# Reading an antibody interface with RNA-binding S4

A histidine on one strand of RNA-binding S4, a target from Alphaproteobacteria, is the landmark of this site, nestled against the light chain of an antibody Fv. Every structure and outcome here is computed rather than measured.

Target sequence: MSAESLRIDKWLWFSRFSKTRTAAQELCEAGHVSVNGEKVLKVSREIRIGDELDILRGSVRFHVRVTGLSDKRLGAPAARELYEHLTAPENLKPPRERAFELRPSGSGRPTKKDRRALNRLKGKF

Starting antibody: VH: EVTLKESGPALVKPTQTLTLTCTFSGFSLSLDLVRLGWIRQPPGKALEWLANIWFNGLANYNPSLKNRLTISKDTSKNQVVLTMTNMDPVDTATYYCARTQFSGFAVWGQGTMVTVSS VL: DIQMTQSPSSLSASVGDRVTITCLASEDISDYLAWYQQKPGKAPKLLIYAASILQSGVPSRFSGSGSGTDYTLTISSLQPEDFATYYCQQSLLTPLTFGGGTKVEIK

Predicted structure:
Amino acid sequence: MSAESLRIDKWLWFSRFSKTRTAAQELCEAGHVSVNGEKVLKVSREIRIGDELDILRGSVRFHVRVTGLSDKRLGAPAARELYEHLTAPENLKPPRERAFELRPSGSGRPTKKDRRALNRLKGKF
Amino acid sequence: EVTLKESGPALVKPTQTLTLTCTFSGFSLSLDLVRLGWIRQPPGKALEWLANIWFNGLANYNPSLKNRLTISKDTSKNQVVLTMTNMDPVDTATYYCARTQFSGFAVWGQGTMVTVSS
Amino acid sequence: DIQMTQSPSSLSASVGDRVTITCLASEDISDYLAWYQQKPGKAPKLLIYAASILQSGVPSRFSGSGSGTDYTLTISSLQPEDFATYYCQQSLLTPLTFGGGTKVEIK
Repeated sequence: MSAESLRIDKWLWFSRFSKTRTAAQELCEAGHVSVNGEKVLKVSREIRIGDELDILRGSVRFHVRVTGLSDKRLGAPAARELYEHLTAPENLKPPRERAFELRPSGSGRPTKKDRRALNRLKGKF
Repeated sequence: EVTLKESGPALVKPTQTLTLTCTFSGFSLSLDLVRLGWIRQPPGKALEWLANIWFNGLANYNPSLKNRLTISKDTSKNQVVLTMTNMDPVDTATYYCARTQFSGFAVWGQGTMVTVSS
Repeated sequence: DIQMTQSPSSLSASVGDRVTITCLASEDISDYLAWYQQKPGKAPKLLIYAASILQSGVPSRFSGSGSGTDYTLTISSLQPEDFATYYCQQSLLTPLTFGGGTKVEIK
């Protein structure tokens, strides 16, 4: 049994990119899901096999191609059959800085620029 | 019972195109989640993935061989066909077709040995 | 490409031994990992998928564990039919890649 398209909110739930359909809708409404480079404006947006999705879940970005549709939420191994990764999942928050101070001792007060510099360095990890 | 069987020439000359057919039974490629893949193994060496094909028309290929490989299906004949152009002696290997399930190759054919030499 | 490094490349063991084989991925593969057994002259046989899930019909003495980049296949009590070569394989990204294999031989 197969359909030619499926609503993005159902697909995100069935593929386990979200725990519930409501969480999938919230992900779309937050602007965290794009289909073929276009942000999802409506949670009822339909997707098809071959579509490319960008999904930001928490701090992790996923870039996947839809390889299957489903009529129900699948268990974890089966859910992985609904998509293929186009790039490795990317953690957008850098690892916590350890044992190092990024500013020289005695350099003065920290600033907003210093915080942005720290965030950029953390993004390398 | 799910079965897969590879067929094709045992000997190919350098520069020729290899055509391999995987004939299957006990399942249908019309199932959206089912994939067939081709994997080869040079004598005494590790396995190398070549290509996968889905019922839905998607295919992907090992990038190092992408411009040499074409994978297609004929669901009416229960067959998947792999072609590999410009064969070279380094392509000598046993070629397997296999069916995926849950991101693993769960069912394999017995393989067919292809020797590339003058 | 994600490289898969198996160790050891070979080992000798006796019937009844506990055997462990390790597989190291060059980057996090998120449990997209399978284990195969291959006997001479035969096709590989799937043992474990999703890093730790036992394939139907595979004896319970086989188990998989690990996460991230480090994965292990364990045979809790080696049987005569377990002397074979074992391969890991990642399925996170194309090209799908296999480890170099671990040959398990009679001591």

Numbering is sequential along each chain. Initially, the light chain covers the histidine, target His85, along with target Arg80 and Pro89, while the heavy chain meets target Ile49, Thr67, Glu81 and Glu84. Both reach target Pro77. Each variant is compared with the baseline, the best design so far.

## 1. Heavy-chain 32 and light-chain 49

Would swapping heavy-chain aspartate 32 to threonine and light-chain tyrosine 49 to phenylalanine be a gain or a loss for binding?

Result: A large predicted loss, so the baseline stays. Heavy-chain Asp32 only grazes the target, while light-chain Tyr49, a framework residue, rests on target Pro77. The variant sheds a charge and a hydroxyl, but cannot be placed reliably, leaving the cause unclear.

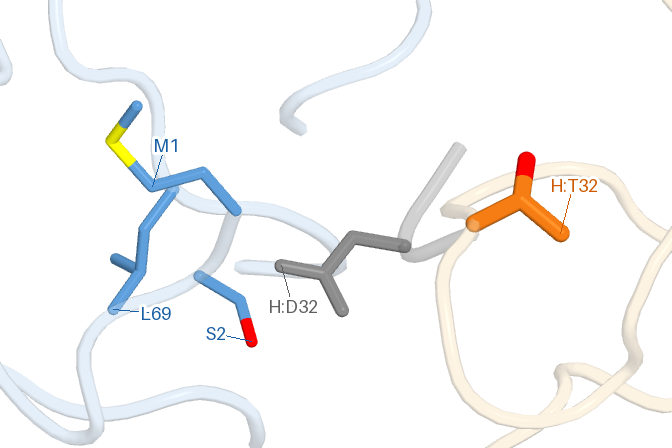
Heavy-chain aspartate 32 (gray) to threonine (orange), overlaid on the baseline pose, with target Met1, Ser2 and Leu69 (blue). In every panel, a dashed line is a polar contact in that particular model; a bond that most other predictions lack is treated as absent in the text.

## 2. Light-chain 31

Does the antibody bind better with light-chain aspartate 31 to tryptophan?

Result: No, it is predicted to bind far worse, and the swap is dropped. Light-chain Asp31 hydrogen-bonds through its backbone to target Arg80, and the variant has no dependable pose. A small acid may suit the arginine's neighborhood better than a bulky ring does.

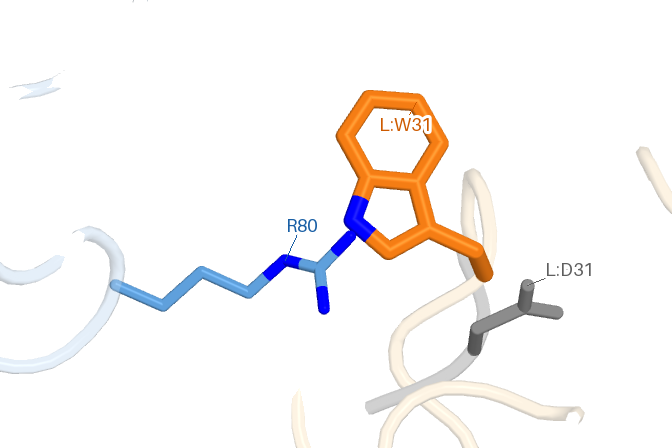
Light-chain aspartate 31 to tryptophan, with target Arg80.

## 3. Heavy-chain 59

What's the binding verdict on heavy-chain alanine 59 to lysine?

Result: Favorable, with stronger predicted binding, and this becomes the baseline. Neither residue at this CDR-H2 position keeps a steady hold on the target, so the contacts do not explain the gain.

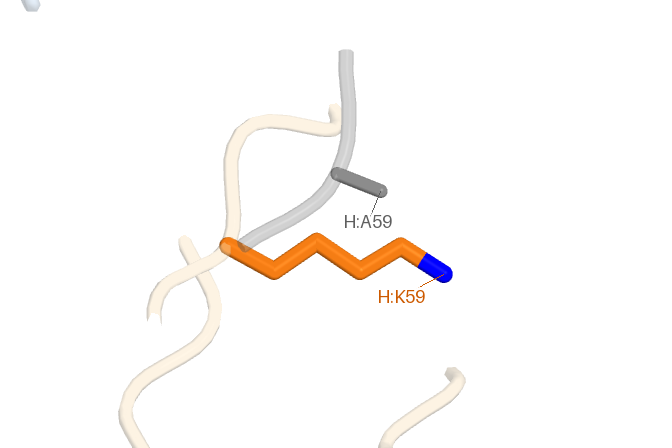
Heavy-chain alanine 59 to lysine, with no target residue near enough to draw.

## 4. Light-chain 32

At your best estimate, does light-chain tyrosine 32 to leucine strengthen, weaken or preserve binding?

Result: It weakens binding greatly, by this prediction, and is discarded. Light-chain Tyr32 lies against target Arg80, His85 and Lys122 and hydrogen-bonds to the histidine. Leucine offers neither a flat ring nor a hydroxyl, which probably explains why no convincing pose emerges.

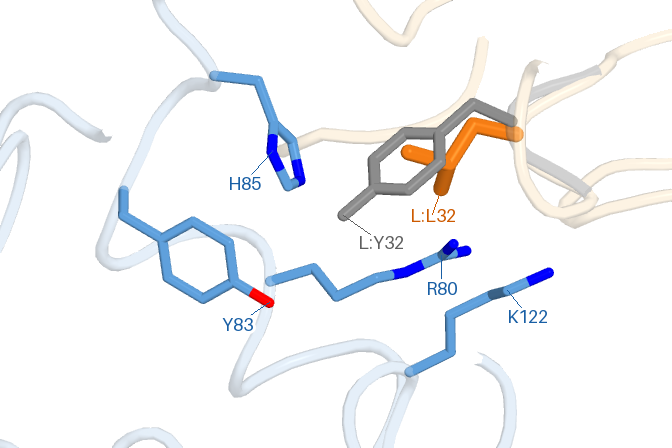
Light-chain tyrosine 32 to leucine, overlaid on the baseline pose, with target Arg80, Tyr83, His85 and Lys122.

## 5. Heavy-chain 33 and 60

Does swapping heavy-chain leucine 33 to lysine and asparagine 60 to methionine compromise binding relative to the baseline?

Result: Yes, predicted binding suffers badly, and neither swap stays. Heavy-chain Leu33 sits against target Glu81 and Leu82, and heavy-chain Asn60 hydrogen-bonds to target Glu84. The variant's placement is uncertain. Adding charge to a nonpolar contact or removing the bonding amide could each be responsible.

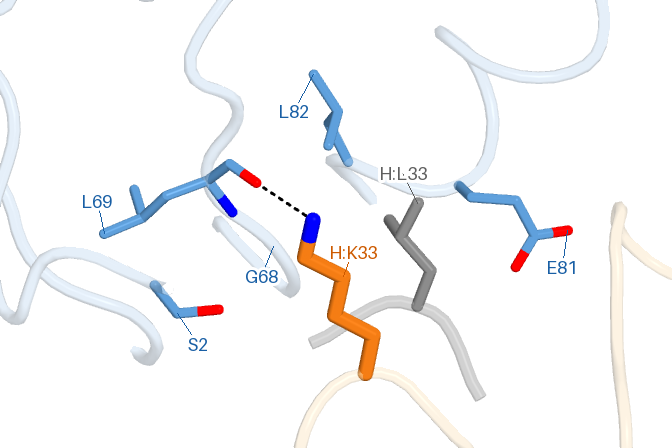
Heavy-chain leucine 33 to lysine, with target Gly68, Leu69, Glu81 and Leu82.

## 6. Heavy-chain 35 and 54

Would heavy-chain arginine 35 to tyrosine plus tryptophan 54 to threonine be a gain or a loss?

Result: A large loss in computed binding, so the baseline holds. At heavy-chain 35, a salt bridge with target Glu81 gives way to a hydrogen bond with target Glu84. Heavy-chain Thr54 loses the tryptophan's contact with target Thr67, and heavy-chain Asn56 loses its bond to that residue's backbone. A new hydrogen bond from light-chain Tyr32 to target Tyr83 apparently cannot compensate. Neither swap can be blamed alone.

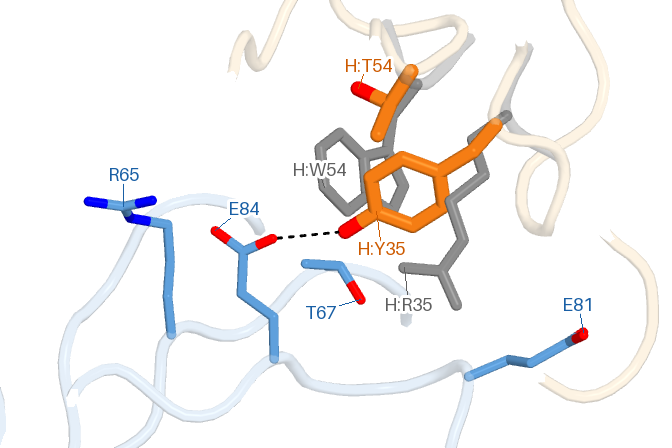
Heavy-chain arginine 35 to tyrosine and tryptophan 54 to threonine, with target Arg65, Thr67, Glu81 and Glu84.

## 7. Light-chain 28 and 94

Does the antibody bind better with light-chain aspartate 28 to methionine and threonine 94 to valine?

Result: Yes, better as modelled, and both swaps join the baseline. Light-chain 28 goes from brushing target Leu118 to brushing target Phe100 and Leu102, while light-chain 94 still skims target Glu84. Elsewhere, the heavy-chain Lys59 backbone gains a hydrogen bond to target Arg65. Both swaps reduce polarity, but their faint contacts suggest an indirect benefit.

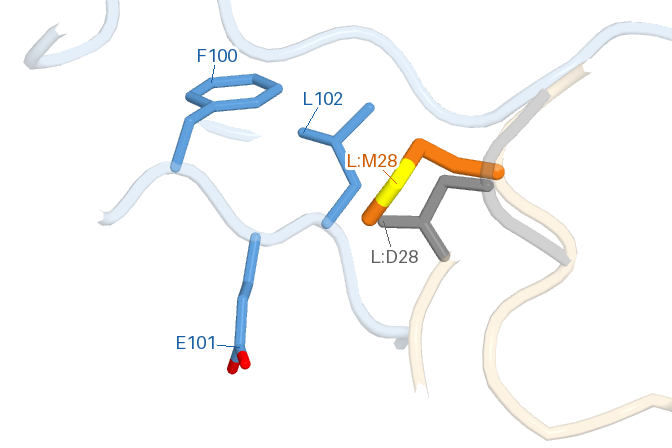
Light-chain aspartate 28 to methionine, with the old antibody overlaid on the new pose beside target Phe100, Glu101 and Leu102.

## 8. Heavy-chain 32 and 56

What's the verdict on heavy-chain aspartate 32 to threonine with asparagine 56 to glutamate?

Result: Indifferent, with no real change in predicted binding, so the baseline stands. Heavy-chain 32 loses a hydrogen bond to target Ser2. Heavy-chain Glu56 still touches target Ile49 but lacks the bond to the target Thr67 backbone. The pose shifts, and the bond to target Arg65 also goes. The contacts do not show why these losses are tolerated.

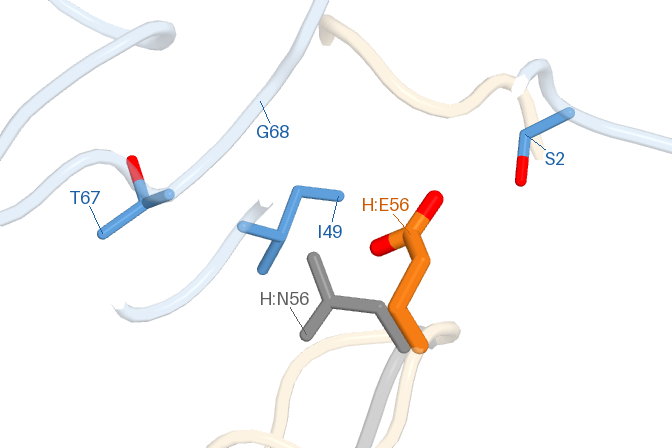
Heavy-chain asparagine 56 to glutamate, with target Ser2, Ile49, Thr67 and Gly68.

## 9. Heavy-chain 33

Would you estimate that heavy-chain leucine 33 to isoleucine strengthens, weakens or preserves binding?

Result: It preserves binding, by this prediction, and leucine stays. The pose moves, and packing against target Glu81 and Leu82 fades to a light touch. A similar hydrophobic side chain seems adequate even with a looser fit.

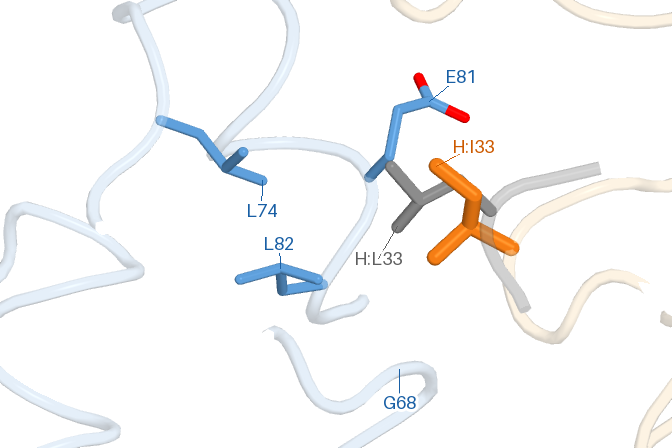
Heavy-chain leucine 33 to isoleucine, with target Gly68, Leu74, Glu81 and Leu82.

## 10. Heavy-chain 34 and light-chain 30

Does heavy-chain valine 34 to alanine with light-chain serine 30 to tyrosine compromise binding?

Result: No, it is a predicted improvement, and both swaps carry forward. In a shifted pose, light-chain Tyr30 keeps the backbone hydrogen bond to target Arg80 and adds packing against target Pro89 and Phe125, natural partners for an aromatic ring. That plausibly helps, although heavy-chain 34, without lasting target contact in either form, may contribute indirectly.

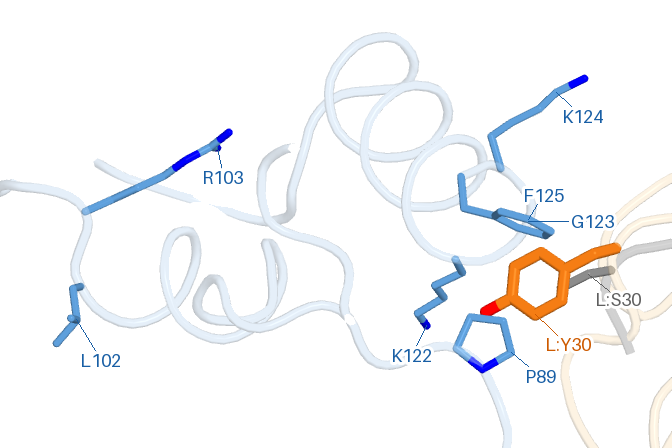
Light-chain serine 30 to tyrosine, with target residues including Pro89 and Phe125.

## 11. Light-chain 27 and 28

Would light-chain glutamate 27 to methionine plus methionine 28 to glutamate be a gain or a loss?

Result: Neither, as predicted, and the baseline is kept. Light-chain Met27 settles against target Ala88, which the glutamate only grazes, while light-chain 28 has no stable contact either way. Extra packing at this edge appears to count for little.

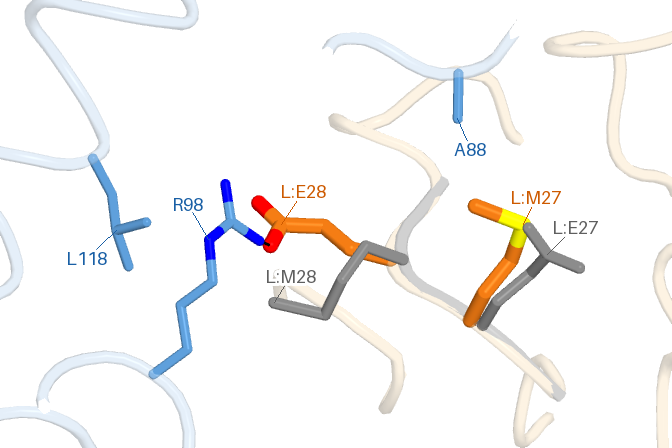
Light-chain glutamate 27 to methionine and methionine 28 to glutamate, with the old antibody overlaid on the new pose beside target Ala88, Arg98 and Leu118.

## 12. Heavy-chain 56

Does the antibody bind better with heavy-chain asparagine 56 to aspartate?

Result: No, computed binding is far worse, so asparagine remains. Contact with target Ile49 survives, but aspartate lacks the amide donor, and the bond to the target Thr67 backbone disappears. Light-chain Tyr32 gains a bond to target Tyr83, and light-chain Ile53 meets target Pro77, without rescuing the design. Glutamate loses the same backbone bond harmlessly in variant 8, so that loss cannot be the whole explanation. Perhaps the shorter acid places its charge less comfortably, or removing heavy-chain Asp32 in that variant offsets the added charge.

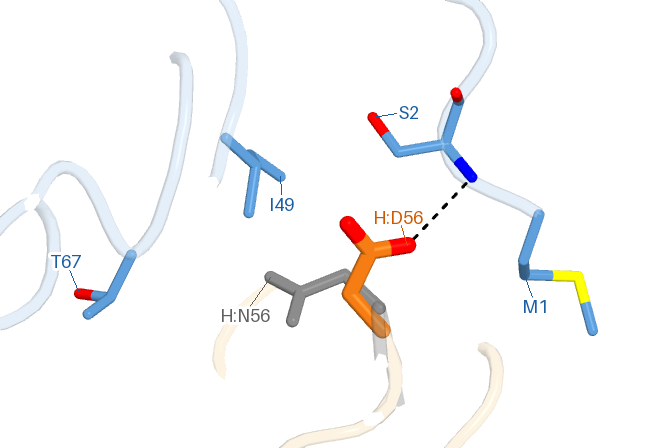
Heavy-chain asparagine 56 to aspartate, with target Met1, Ser2, Ile49 and Thr67.

## 13. Light-chain 28

What's the binding verdict on light-chain methionine 28 to aspartate?

Result: Indifferent, with no real predicted change, and methionine is retained. Neither residue engages the target consistently. This reversal hints that light-chain Val94 matters more in variant 7, though the baseline has since changed.

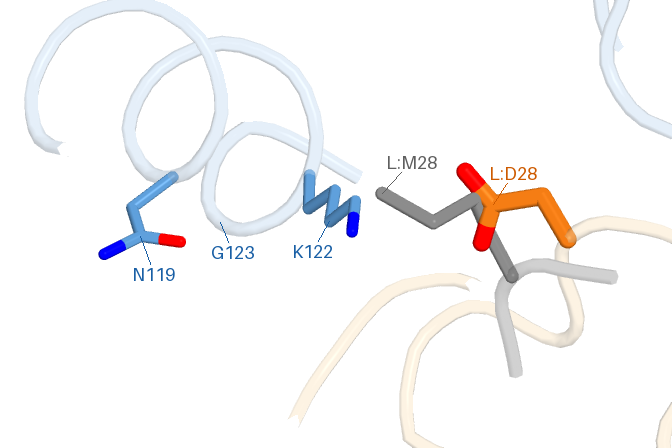
Light-chain methionine 28 to aspartate, with target Asn119, Lys122 and Gly123.

## 14. Heavy-chain 54 and light-chain 93

By your estimate, does heavy-chain tryptophan 54 to valine with light-chain leucine 93 to tyrosine strengthen, weaken or preserve binding?

Result: It sharply weakens predicted binding and is set aside. Heavy-chain Val54 scarcely reaches target Thr67, while light-chain Tyr93 keeps leucine's contacts with target His85, Thr87 and Ala88. New hydrogen bonds link heavy-chain Arg35 to target Thr67 and light-chain Tyr30 to the target Pro89 backbone. Taken with variant 6, this casts suspicion on losing tryptophan's broad ring, though neither variant isolates it.

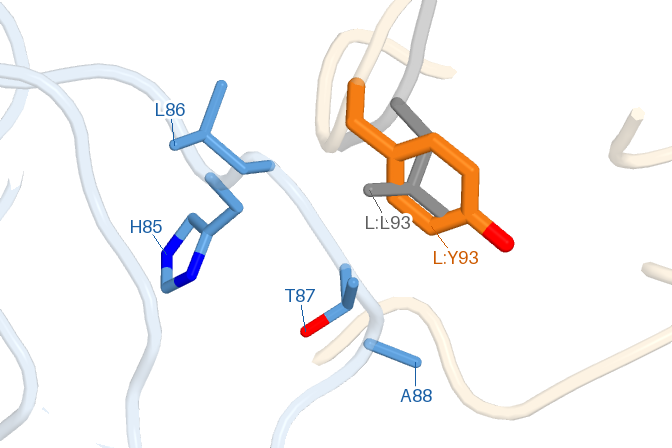
Light-chain leucine 93 to tyrosine, with target His85, Leu86, Thr87 and Ala88.

## 15. Light-chain 28 and 50

Does light-chain methionine 28 to glutamine with alanine 50 to glutamine compromise binding?

Result: No, it is predicted to match the baseline, which stays. Light-chain Ala50 only brushes target Arg80, whereas the longer glutamine lies against target Pro77 and hydrogen-bonds to its backbone. Light-chain 28 remains disengaged. The cost of immobilizing a flexible polar side chain may cancel the new bond.

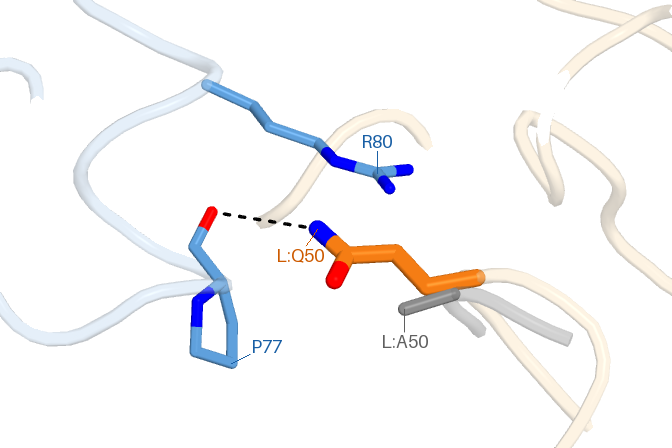
Light-chain alanine 50 to glutamine, with target Pro77 and Arg80.

## What this target wants

The best design is variant 10, predicted to bind far better than the start. It carries heavy-chain Ala34 and Lys59 with light-chain Met28, Tyr30 and Val94.

Final antibody: VH: EVTLKESGPALVKPTQTLTLTCTFSGFSLSLDLARLGWIRQPPGKALEWLANIWFNGLKNYNPSLKNRLTISKDTSKNQVVLTMTNMDPVDTATYYCARTQFSGFAVWGQGTMVTVSS VL: DIQMTQSPSSLSASVGDRVTITCLASEMIYDYLAWYQQKPGKAPKLLIYAASILQSGVPSRFSGSGSGTDYTLTISSLQPEDFATYYCQQSLLVPLTFGGGTKVEIK

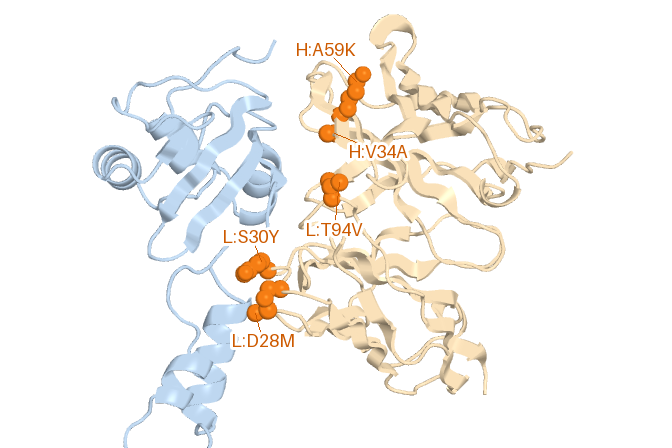
The final complex, with the target pale blue, the antibody pale orange and side chains that differ from the start as orange spheres.

On the light chain, the predictions favor tyrosine at 32 against target Arg80 and His85, aspartate over a bulky ring at 31, and probably an aromatic at 30 reaching target Pro89 and Phe125. Light-chain Leu92 and Leu93 also cover target His85, and light-chain Tyr49 covers target Pro77.

On the heavy chain, they favor an amide at 56 and probably a large ring at 54 beside target Thr67, an aliphatic residue at 33 near target Leu82, and lysine at 59. Heavy-chain Leu58, Asn60 and Phe102 complete the interface at target Ile49, Glu84 and Pro77, respectively.

The predictions argue against leucine at light-chain 32, tryptophan at light-chain 31, aspartate at heavy-chain 56 and, less certainly, small residues at heavy-chain 54. Light-chain 28 accepts varied chemistry, and an added contact alone does not ensure stronger predicted binding.